# Mutations in an antibody Fv against a Streptomyces response regulator

The target is a response regulator transcription factor from Streptomyces.

Target sequence (residues unprefixed): MRELSAREREIAHLVGRGLTNKEIGKELFVSSKTVEQHLSHVYEKLALTNRRELRDHVQRGILTQGN

Starting Fv (heavy chain H: and light chain L:, each numbered sequentially): VH: EVQLQQSGGELAKPGASVKMSCKSSGYKLRISRLHWAKQAAGAGLEWIGYIFFLAMLIAYNAAFKGKATLAADKSSSTAYMAAAALTSEDSAVYYCARTDDNGVNYWGQGTTLTVSS VL: DVLMTQAPLTLPVSLGDQASISCRSSQALQDSSGVNALEWYLQKPGQSPALLIYKAKNRASGVPDRFSGSGSGTDFTLKISRVEAEDLGVYYCFQNGFWHATFGGGTKLEIK

Predicted complex (target, then binder):
Amino acid sequence: MRELSAREREIAHLVGRGLTNKEIGKELFVSSKTVEQHLSHVYEKLALTNRRELRDHVQRGILTQGN
Amino acid sequence: EVQLQQSGGELAKPGASVKMSCKSSGYKLRISRLHWAKQAAGAGLEWIGYIFFLAMLIAYNAAFKGKATLAADKSSSTAYMAAAALTSEDSAVYYCARTDDNGVNYWGQGTTLTVSS
Amino acid sequence: DVLMTQAPLTLPVSLGDQASISCRSSQALQDSSGVNALEWYLQKPGQSPALLIYKAKNRASGVPDRFSGSGSGTDFTLKISRVEAEDLGVYYCFQNGFWHATFGGGTKLEIK
């Protein structure tokens, strides 16, 4: 079972800060489709079902413990 | 054009702390990654950690947890690395580097730290 | 952490020779988009490192076309088709796909 990649962690934390896929894509110079592809894998790896669960997961500090 | 200017060389005694800086110009600090690396004399590059400024996300090499602390000040476009409880094994050149996923890559000139007895 | 192993440690060549440097990762470097997060750097004597190759195969701006990167997954190669005196230095591979990034141990290219 593979941990989040660096890019996946970056995108997950931007979701936690309330950015939309379009906003994330603008800031990272990638398409919103690319952002959604990364998020799909984040949901799978963290056993989450949606963006709201991911935002809550990040805001509780769970991903920062993965150092 | 992006330039990274690192702070001047440091001479420290064992047990002391040091704080070195990496000042950026020509880019927005919040949208890039800034890595720190160590190179002891005659040795290879060793990754210390990085800052992802957009989310203020910081990662550390496990070997440097408790040794190094990374921080940034957006108002001055300056990133910092502090090192504590210094020993002679901390003597090295320390580099900062700004990178992205698309081949953007800039390195500072390095800061030499010498820890004497 | 992902271990990055370079070979050879030292690579003596004559000017004009082809040079080949390998880098192996302890885990596959392909991300969820299929991109290999592998970079090659050259550190010339007395200088800071400089990027040569990113995403395993792409030359950074200003890098001569005699430099090429190849490989995927765990096995990567940097080739110099015709070594010039300015290519002297230490070559590092670097992975930045995992949470903790890692440098390879370096390969010293010597002109001889």
């Amino acid at each position: 079972m593979r941990e989040l990649s660096a890019r996946e962690r970056e995108i997950a934390h931007l979701v936690g800060r309330g950015l939309t896929n379009k906003e994330i894509g603008k800031e990272l110079f990638v398409s919103s489709k690319t952002v959604e592809q990364h998020l799909s894998h984040v949901y799978e790896k963290l056993a989450l079902t949606n963006r709201r669960e991911l935002r809550d997961h990040v805001q509780r500090g769970i991903l920062t413990q993965g150092n | 054009e992006v330039q990274l200017q690192q702070s001047g060389g440091e001479l420290a005694k064992p047990g002391a702390s040091v704080k070195m800086s990496c000042k950026s110009s020509g880019y927005k600090l919040r949208i890039s990654r800034l890595h720190w690396a160590k190179q002891a004399a005659g040795a290879g590059l060793e990754w210390i950690g990085y800052i992802f400024f957009l989310a203020m996300l910081i990662a550390y090499n496990a070997a440097f947890k408790g040794k190094a602390t990374l921080a940034a000040d957006k108002s001055s476009s300056t990133a910092y690395m502090a090192a504590a409880a210094l020993t002679s094994e901390d003597s090295a050149v320390y580099y900062c580097a700004r990178t992205d996923d698309n081949g953007v890559n800039y390195w500072g000139q390095g800061t030499t730290l010498t820890v004497s007895s | 952490d992902v271990l990055m192993t370079q070979a050879p440690l030292t690579l003596p060549v004559s000017l004009g020779d082809q040079a080949s440097i390998s880098c192996r990762s302890s885990q596959a470097l392909q991300d969820s988009s299929g991109v290999n997060a592998l970079e090659w750097y050259l550190q010339k004597p007395g200088q800071s490192p400089a990027l040569l190759i990113y995403k395993a195969k792409n030359r950074a701006s200003g890098v001569p076309d005699r430099f090429s990167g190849s490989g995927s997954g765990t096995d990567f190669t940097l080739k110099i088709s015709r070594v010039e005196a300015e290519d002297l230095g230490v070559y590092y591979c670097f992975q930045n796909g995992f949470w903790h990034a890692t440098f390879g141990g370096g390969t010293k290219l010597e002109i001889k």

All structures and mutation effects here come from computation, not from experiment.

## Mutant 1: H:Tyr33, H:Met104, L:Tyr98

This mutant has tyrosine in place of H:Arg33, methionine in place of H:Val104 and tyrosine in place of L:Phe98. The arginine forms a salt bridge with target Glu10 and lies near Arg7, the valine has no stable contact, and the phenylalanine grazes Ala6.

It ranks far worse than the starting design, which remains the incumbent. No reliable complex emerges, though losing the salt bridge is a plausible cause.

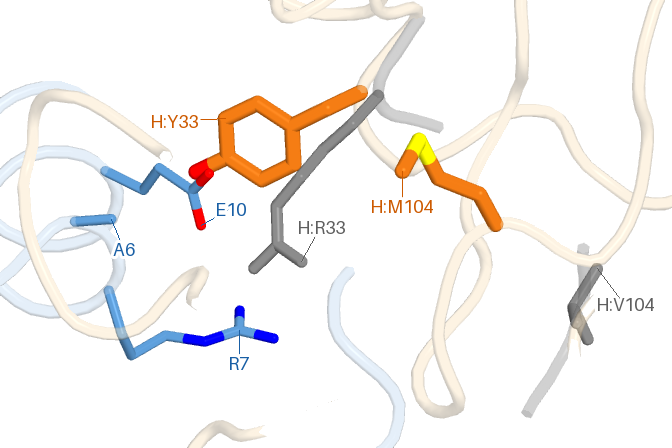
H:Tyr33 and H:Met104 (orange) overlaid on the incumbent's side chains (gray), with target Ala6, Arg7 and Glu10 (blue). Here and below, any dashes link polar atoms that lie close in one sampled model; some don't hold up in repeat predictions, and the text doesn't count them.

## Mutant 2: H:Val52, L:Tyr96, L:Phe97

Valine goes in place of H:Phe52, which rests against Glu10, Leu14 and Leu28. With it come tyrosine in place of L:Asn96, which brushes Ala6, and phenylalanine in place of L:Gly97, whose backbone hydrogen-bonds to that of Ala6.

Predicted affinity falls sharply, and the binding mode is uncertain. Valine may be too short to cover the two leucines, but its effect is not isolated.

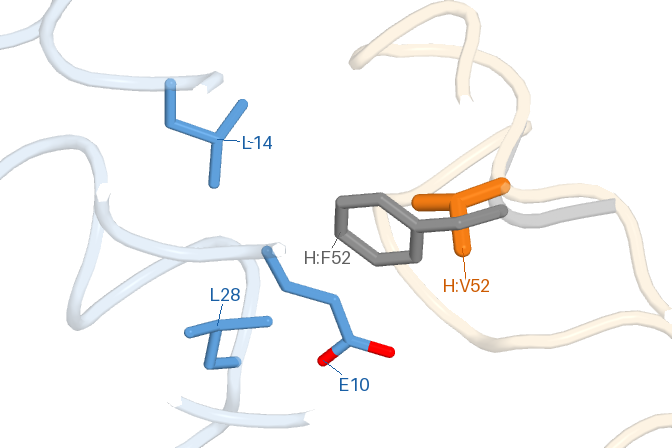
Valine in place of H:Phe52, with Glu10, Leu14 and Leu28.

## Mutant 3: H:Tyr33, L:Pro35, L:Tyr98

Tyrosines in place of H:Arg33, the partner of Glu10, and L:Phe98, beside Ala6, now accompany proline in place of L:Val35, which has no lasting contact.

The mutant is much less likely to bind, by the model, and cannot be placed reliably. The mutations shared with mutant 1 suggest a shared cause.

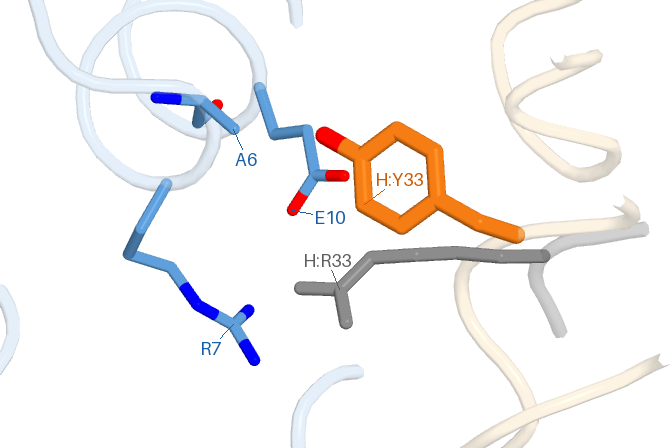
H:Tyr33 overlaid on the incumbent complex, with Ala6, Arg7 and Glu10.

## Mutant 4: L:Thr31

Threonine stands in place of L:Asp31, a CDR-L1 residue in marginal contact with His38.

The mutation is expected to hurt, and leaves the complex poorly defined. So faint a contact does not explain the loss.

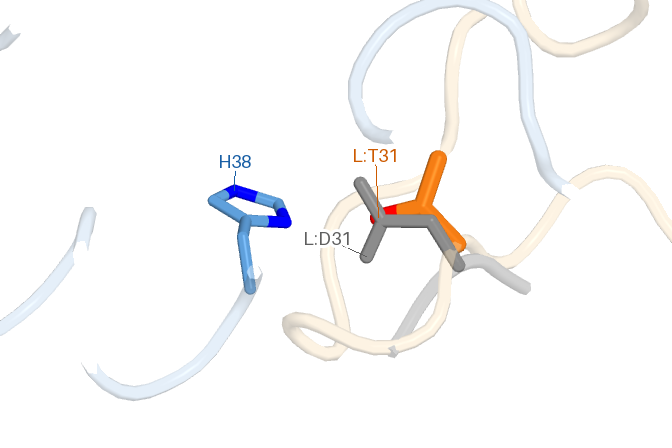
Threonine in place of L:Asp31, with His38.

## Mutant 5: H:Tyr30, H:Leu33, L:Leu97

The mutations are tyrosine in place of H:Arg30 and leucines in place of H:Arg33 and L:Gly97. The arginines pair with Glu27 and Glu10 respectively, and the glycine bonds to the Ala6 backbone.

The set is predicted to be very harmful, and no dependable structure results. Removing both CDR-H1 salt bridges may leave little to hold these target glutamates.

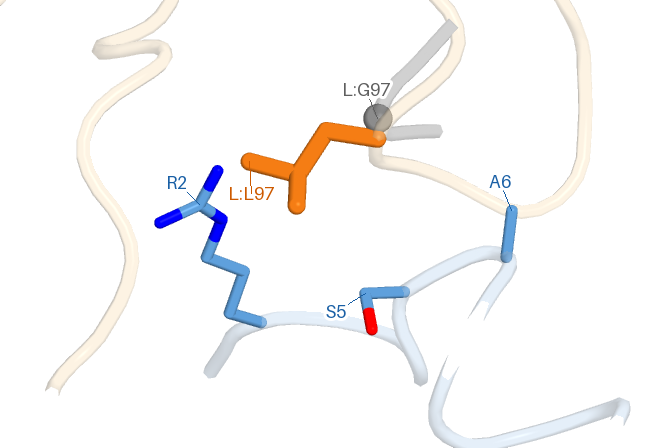
L:Leu97 overlaid on the incumbent complex, with Arg2, Ser5 and Ala6.

## Mutant 6: L:Phe97

Phenylalanine in place of L:Gly97, the CDR-L3 backbone partner of Ala6, now comes alone.

Predicted affinity rises, and this becomes the incumbent. The backbone bond survives, and L:Trp99 gains packing against Ala6. The new ring makes no clear contact, so the benefit may come from stiffening the loop. Mutant 2's loss therefore probably involves its other mutations.

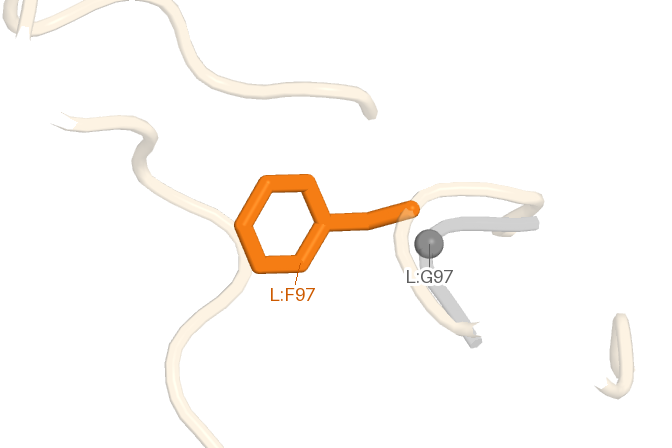
Phenylalanine in place of L:Gly97, with no target residue near enough to draw.

## Mutant 7: H:Tyr33, L:Val33, L:Val99

Tyrosine in place of H:Arg33 joins valines in place of L:Ser33 and L:Trp99. The arginine pairs with Glu10, the serine hydrogen-bonds to Gln37, and the tryptophan lies against Ala6, Arg9 and Asn67.

The mutant ranks far worse, with no trustworthy placement. Losing a salt bridge and a broad aromatic surface could both contribute.

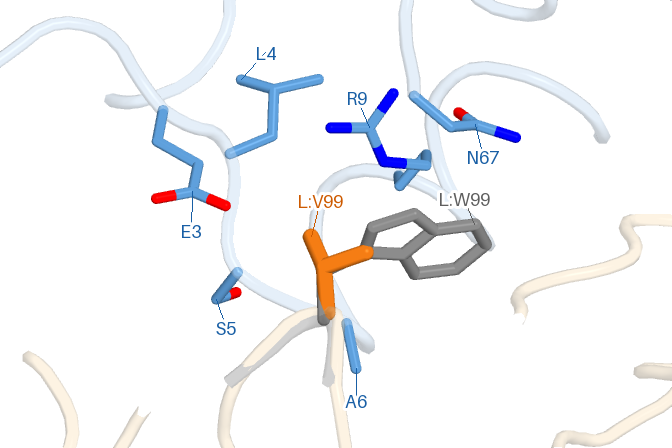
L:Val99 overlaid on the incumbent complex, with target residues including Ala6, Arg9 and Asn67.

## Mutant 8: L:Glu34

Glutamate goes in place of L:Gly34, which has no persistent target contact.

This is expected to help and is carried forward. The glutamate packs against His38 and L:Phe97 now meets Ser5, although L:Asp31 sits near the similarly charged Glu8. The added packing presumably outweighs that repulsion.

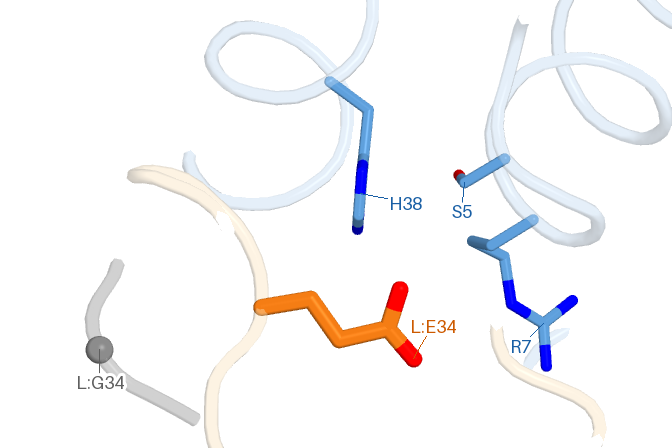
L:Glu34 with Ser5, Arg7 and His38, the previous binder overlaid on the new complex.

## Mutant 9: H:Glu33, H:Tyr55, L:His32

This mutant has glutamate in place of H:Arg33, tyrosine in place of H:Ala55 and histidine in place of L:Ser32. The arginine pairs with Glu10, the alanine's backbone bonds to Arg17, and the serine bonds to His41.

Predicted affinity falls steeply, and the Fv docks differently. H:Glu33 engages His13 and Arg17, H:Tyr55 lies against Leu4, Arg9 and Ala12, and L:His32 skims Gly18. Reversing the charge opposite Glu10 may disfavor the original arrangement.

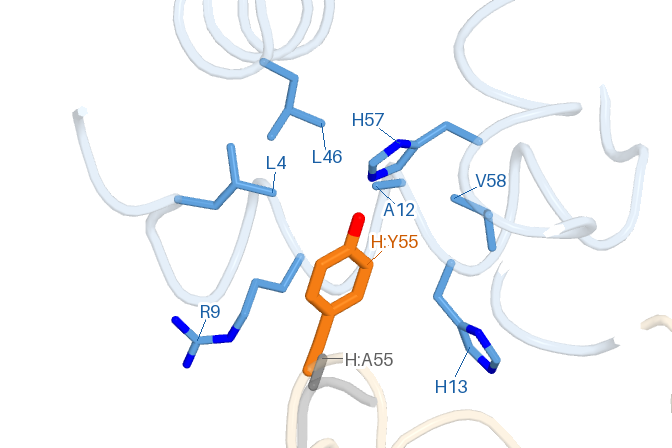
H:Tyr55 with target residues including Leu4, Arg9 and Ala12, the incumbent overlaid on the new complex.

## Mutant 10: H:Tyr33

The only mutation is tyrosine in place of H:Arg33, which pairs with Glu10 close to Arg7.

It is predicted to be very harmful, leaving no well-defined complex. Attraction to Glu10 apparently matters more than repulsion from Arg7. This mutation alone could account for mutants 1, 3 and 7.

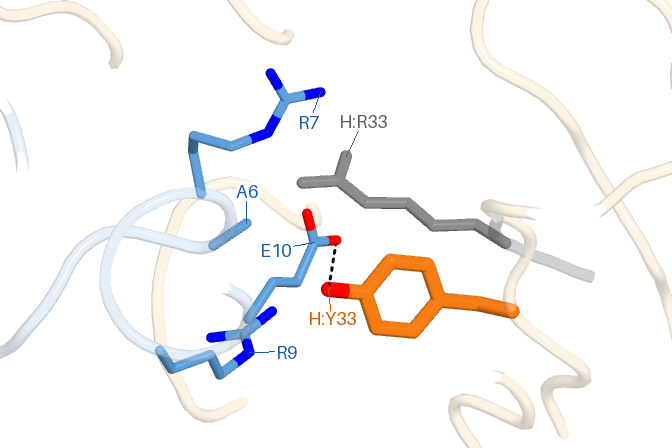
Tyrosine in place of H:Arg33, with Ala6, Arg7, Arg9 and Glu10.

## Mutant 11: L:Val33

Valine stands in place of L:Ser33, which in the incumbent only brushes Gln37, His38 and His41.

The mutant is more likely to bind, by the model, and becomes the incumbent. Valine packs against Gln37 and His38, while L:Glu34 gains a hydrogen bond to His38. A compact nonpolar group seems to fit this helix face better than a loosely engaged hydroxyl.

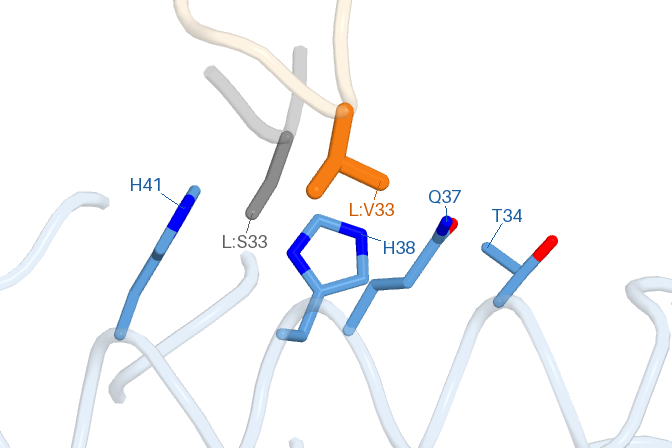
Valine in place of L:Ser33, with Thr34, Gln37, His38 and His41.

## Mutant 12: H:Pro54, L:Tyr98, L:Pro100

Prolines go in place of H:Leu54, which packs against Glu27, and L:His100, which grazes Asn67. Tyrosine goes in place of L:Phe98, in light contact with Ala6.

The mutant ranks better, and all three mutations are kept. H:Pro54 retains the Glu27 contact, L:Tyr98 covers Glu3, Leu4 and Ser5, and L:Pro100 has no stable partner. H:Ala55 gains Leu14, L:Trp99 gains Ala6, H:Leu57 trades Arg9 for Glu10, and L:Glu34 leaves His38. Stiffer loops or wider packing could be responsible.

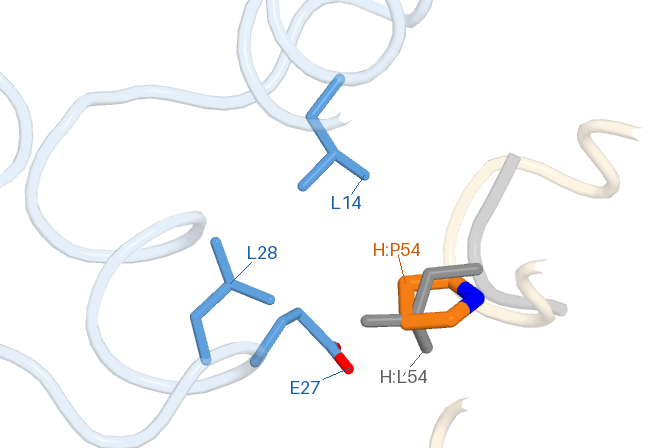
Proline in place of H:Leu54, with Leu14, Glu27 and Leu28.

## Mutant 13: H:Trp55

Tryptophan goes in place of H:Ala55, which touches His13 and Leu14 and bonds through its backbone to Arg17.

Predicted affinity falls. The tryptophan packs against Leu14, Arg17, Leu19 and Glu27 and hydrogen-bonds to His13, Arg17 and Glu27. However, Glu27 loses its H:Arg30 salt bridge and its H:Pro54 packing, so the bulky ring seems to displace more valuable contacts than it adds.

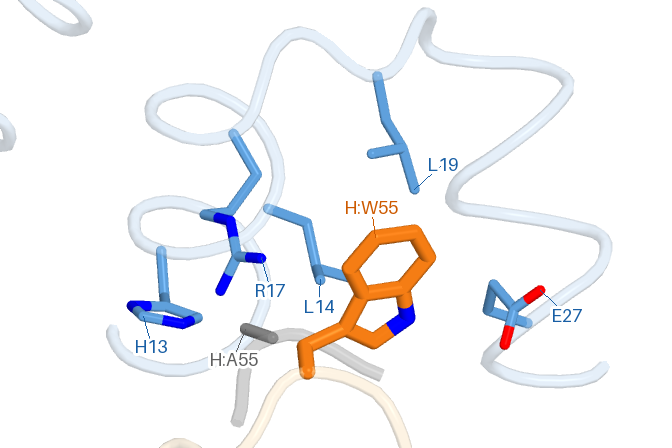
Tryptophan in place of H:Ala55, with His13, Leu14, Arg17, Leu19 and Glu27.

## Mutant 14: H:Trp55, L:Ile96, L:Glu99

Tryptophan in place of H:Ala55, beside His13, Leu14 and Arg17, comes with isoleucine in place of L:Asn96 and glutamate in place of L:Trp99. The asparagine skims Ala6, and L:Trp99 covers Ala6 and Arg9.

The combination is expected to hurt greatly. Glu27 again loses H:Arg30 and H:Pro54, while L:Ile96 stays peripheral. L:Glu99 keeps both neighbors and adds a salt bridge to Arg9, yet the drop exceeds mutant 13's, perhaps because charge cannot replace the aromatic surface.

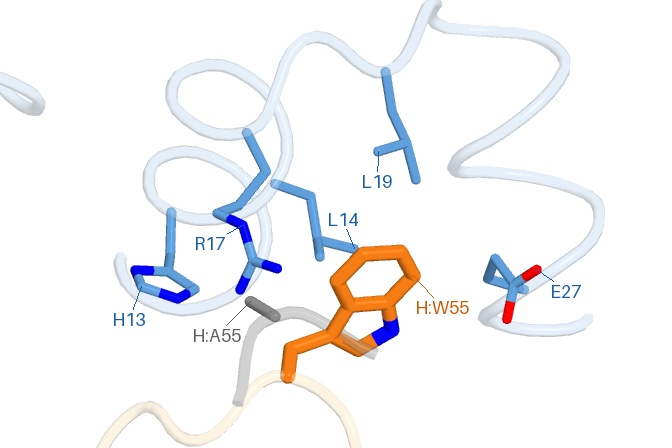
Tryptophan in place of H:Ala55, with His13, Leu14, Arg17, Leu19 and Glu27.

## Mutant 15: H:Leu52, L:Lys33, L:Val97

Leucine goes in place of H:Phe52, which covers Glu10, Leu14 and Leu28. Lysine stands in place of L:Val33, against Gln37 and His38, and valine in place of L:Phe97, against Ser5 and Ala6.

The mutant ranks far worse, and the Fv shifts. H:Leu52 misses Leu14, L:Lys33 exchanges packing for a hydrogen bond to Gln37, and L:Val97 keeps only the backbone bond. H:Arg30 also loses its salt bridge. Thinner packing is a likely cause, though no single mutation can be blamed.

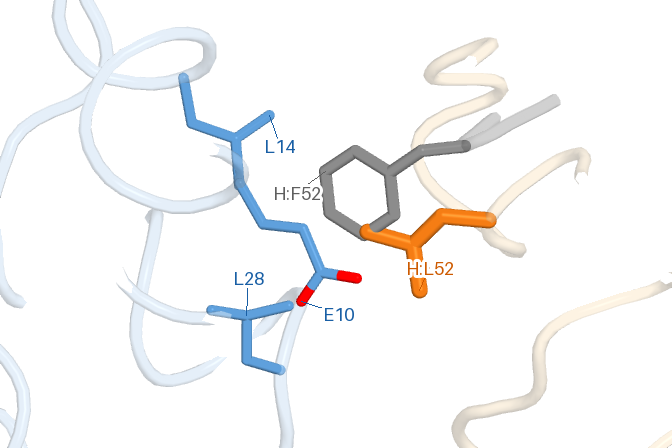
Leucine in place of H:Phe52, with Glu10, Leu14 and Leu28.

## Mutant 16: H:Leu33

Leucine stands in place of H:Arg33, the salt-bridge partner of Glu10.

The mutant is less likely to bind, by the model. Leucine scarcely reaches Glu10, and H:Arg30 leaves Glu27 for Phe29, although L:Glu34 regains His38. Together with the tyrosine and glutamate results, this suggests the position needs its positive charge.

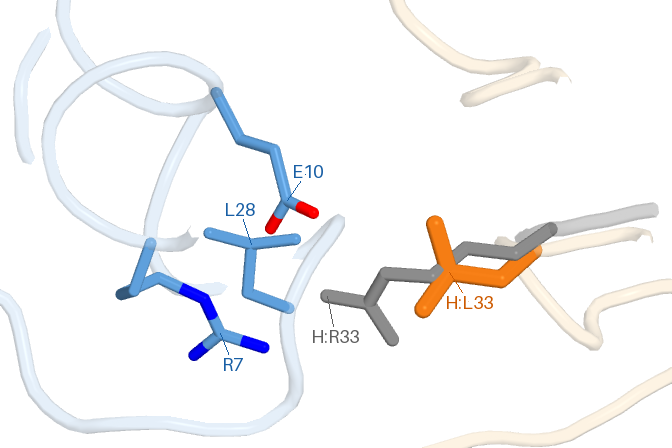
Leucine in place of H:Arg33, with Arg7, Glu10 and Leu28.

## Mutant 17: L:Phe98

Phenylalanine returns in place of L:Tyr98, which lies along Glu3, Leu4 and Ser5.

The reversal is predicted to be harmless but no improvement, so the incumbent stays. The ring still covers Leu4 and Ser5, and L:Glu34 gains packing against Arg7. The hydroxyl appears dispensable, hinting that mutant 12 owes its gain to one or both prolines.

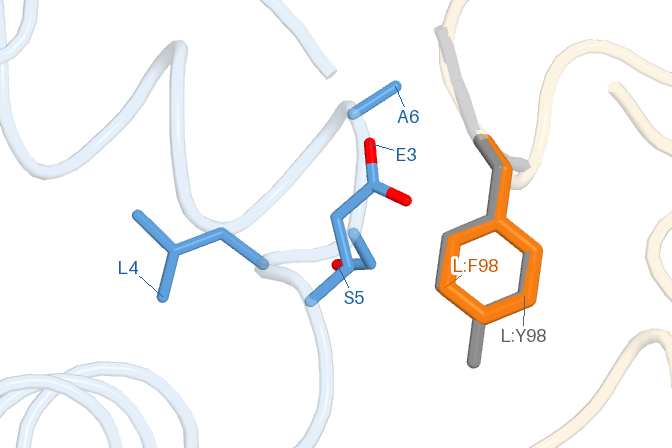
Phenylalanine in place of L:Tyr98, with Glu3, Leu4, Ser5 and Ala6.

## Mutant 18: H:Tyr52, H:Phe58, L:Glu31

The mutations are tyrosine in place of H:Phe52, phenylalanine in place of H:Ile58 and glutamate in place of L:Asp31. H:Phe52 covers Glu10, Leu14 and Leu28, the isoleucine has no regular contact, and the aspartate lies near Glu8.

Predicted affinity falls sharply. H:Tyr52 loses Leu28, H:Ala55 loses Leu14, H:Leu57 loses Glu10, and H:Phe58 stays unengaged. L:Glu31 forms a salt bridge with Lys45 but remains near Glu8. The added hydroxyl may unsettle CDR-H2 packing, though it is not tested alone.

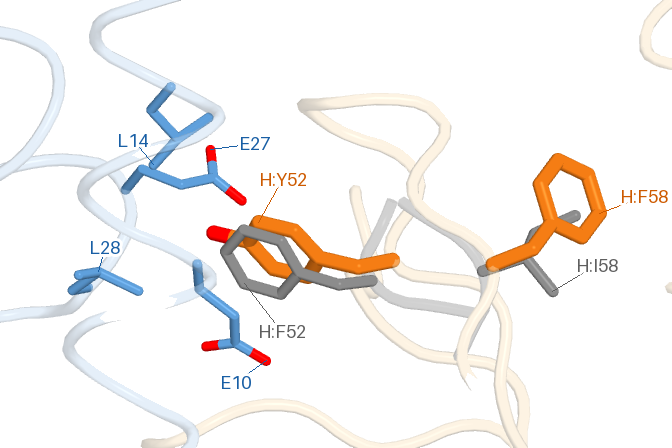
H:Tyr52 and H:Phe58, with Glu10, Leu14, Glu27 and Leu28.

## The final design

Mutant 12 is the best overall and ranks far better than the start, with a confidently predicted interface. It carries H:Pro54, L:Val33, L:Glu34, L:Phe97, L:Tyr98 and L:Pro100.

Final sequence: VH: EVQLQQSGGELAKPGASVKMSCKSSGYKLRISRLHWAKQAAGAGLEWIGYIFFPAMLIAYNAAFKGKATLAADKSSSTAYMAAAALTSEDSAVYYCARTDDNGVNYWGQGTTLTVSS VL: DVLMTQAPLTLPVSLGDQASISCRSSQALQDSVEVNALEWYLQKPGQSPALLIYKAKNRASGVPDRFSGSGSGTDFTLKISRVEAEDLGVYYCFQNFYWPATFGGGTKLEIK

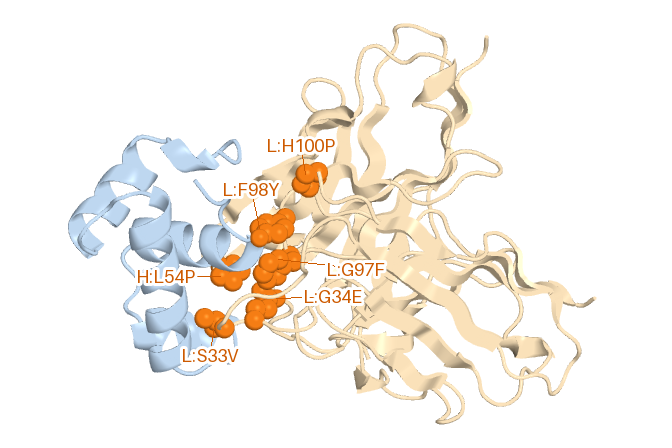
The final complex, with the target pale blue, the binder pale orange and mutated side chains as orange spheres.

## What this target wants

In the heavy chain, the predictions favor positive charges facing the target's glutamates: H:Arg30 at Glu27 and, most clearly, H:Arg33 at Glu10, which also hydrogen-bonds to H:Tyr50. Nearby they favor nonpolar packing, with H:Phe52 over Leu14 and Leu28, H:Pro54 against Glu27, H:Leu57 against His13, and a small H:Ala55 whose backbone bonds to Arg17.

In the light chain, they favor aromatic residues at L:97 to L:99, along the stretch from Glu3 to Arg9, with the backbone bond to Ala6 intact. Compact L:Val33 suits Gln37 and His38, flanked by L:Ser32 bonding to His41 and L:Glu34, which ends up in a salt bridge with Arg7.

The predictions argue against replacing H:Arg33, against tryptophan at H:55 and against threonine at L:31. Replacing H:Phe52 or L:Trp99 also looks risky, although that evidence comes only from combined mutations.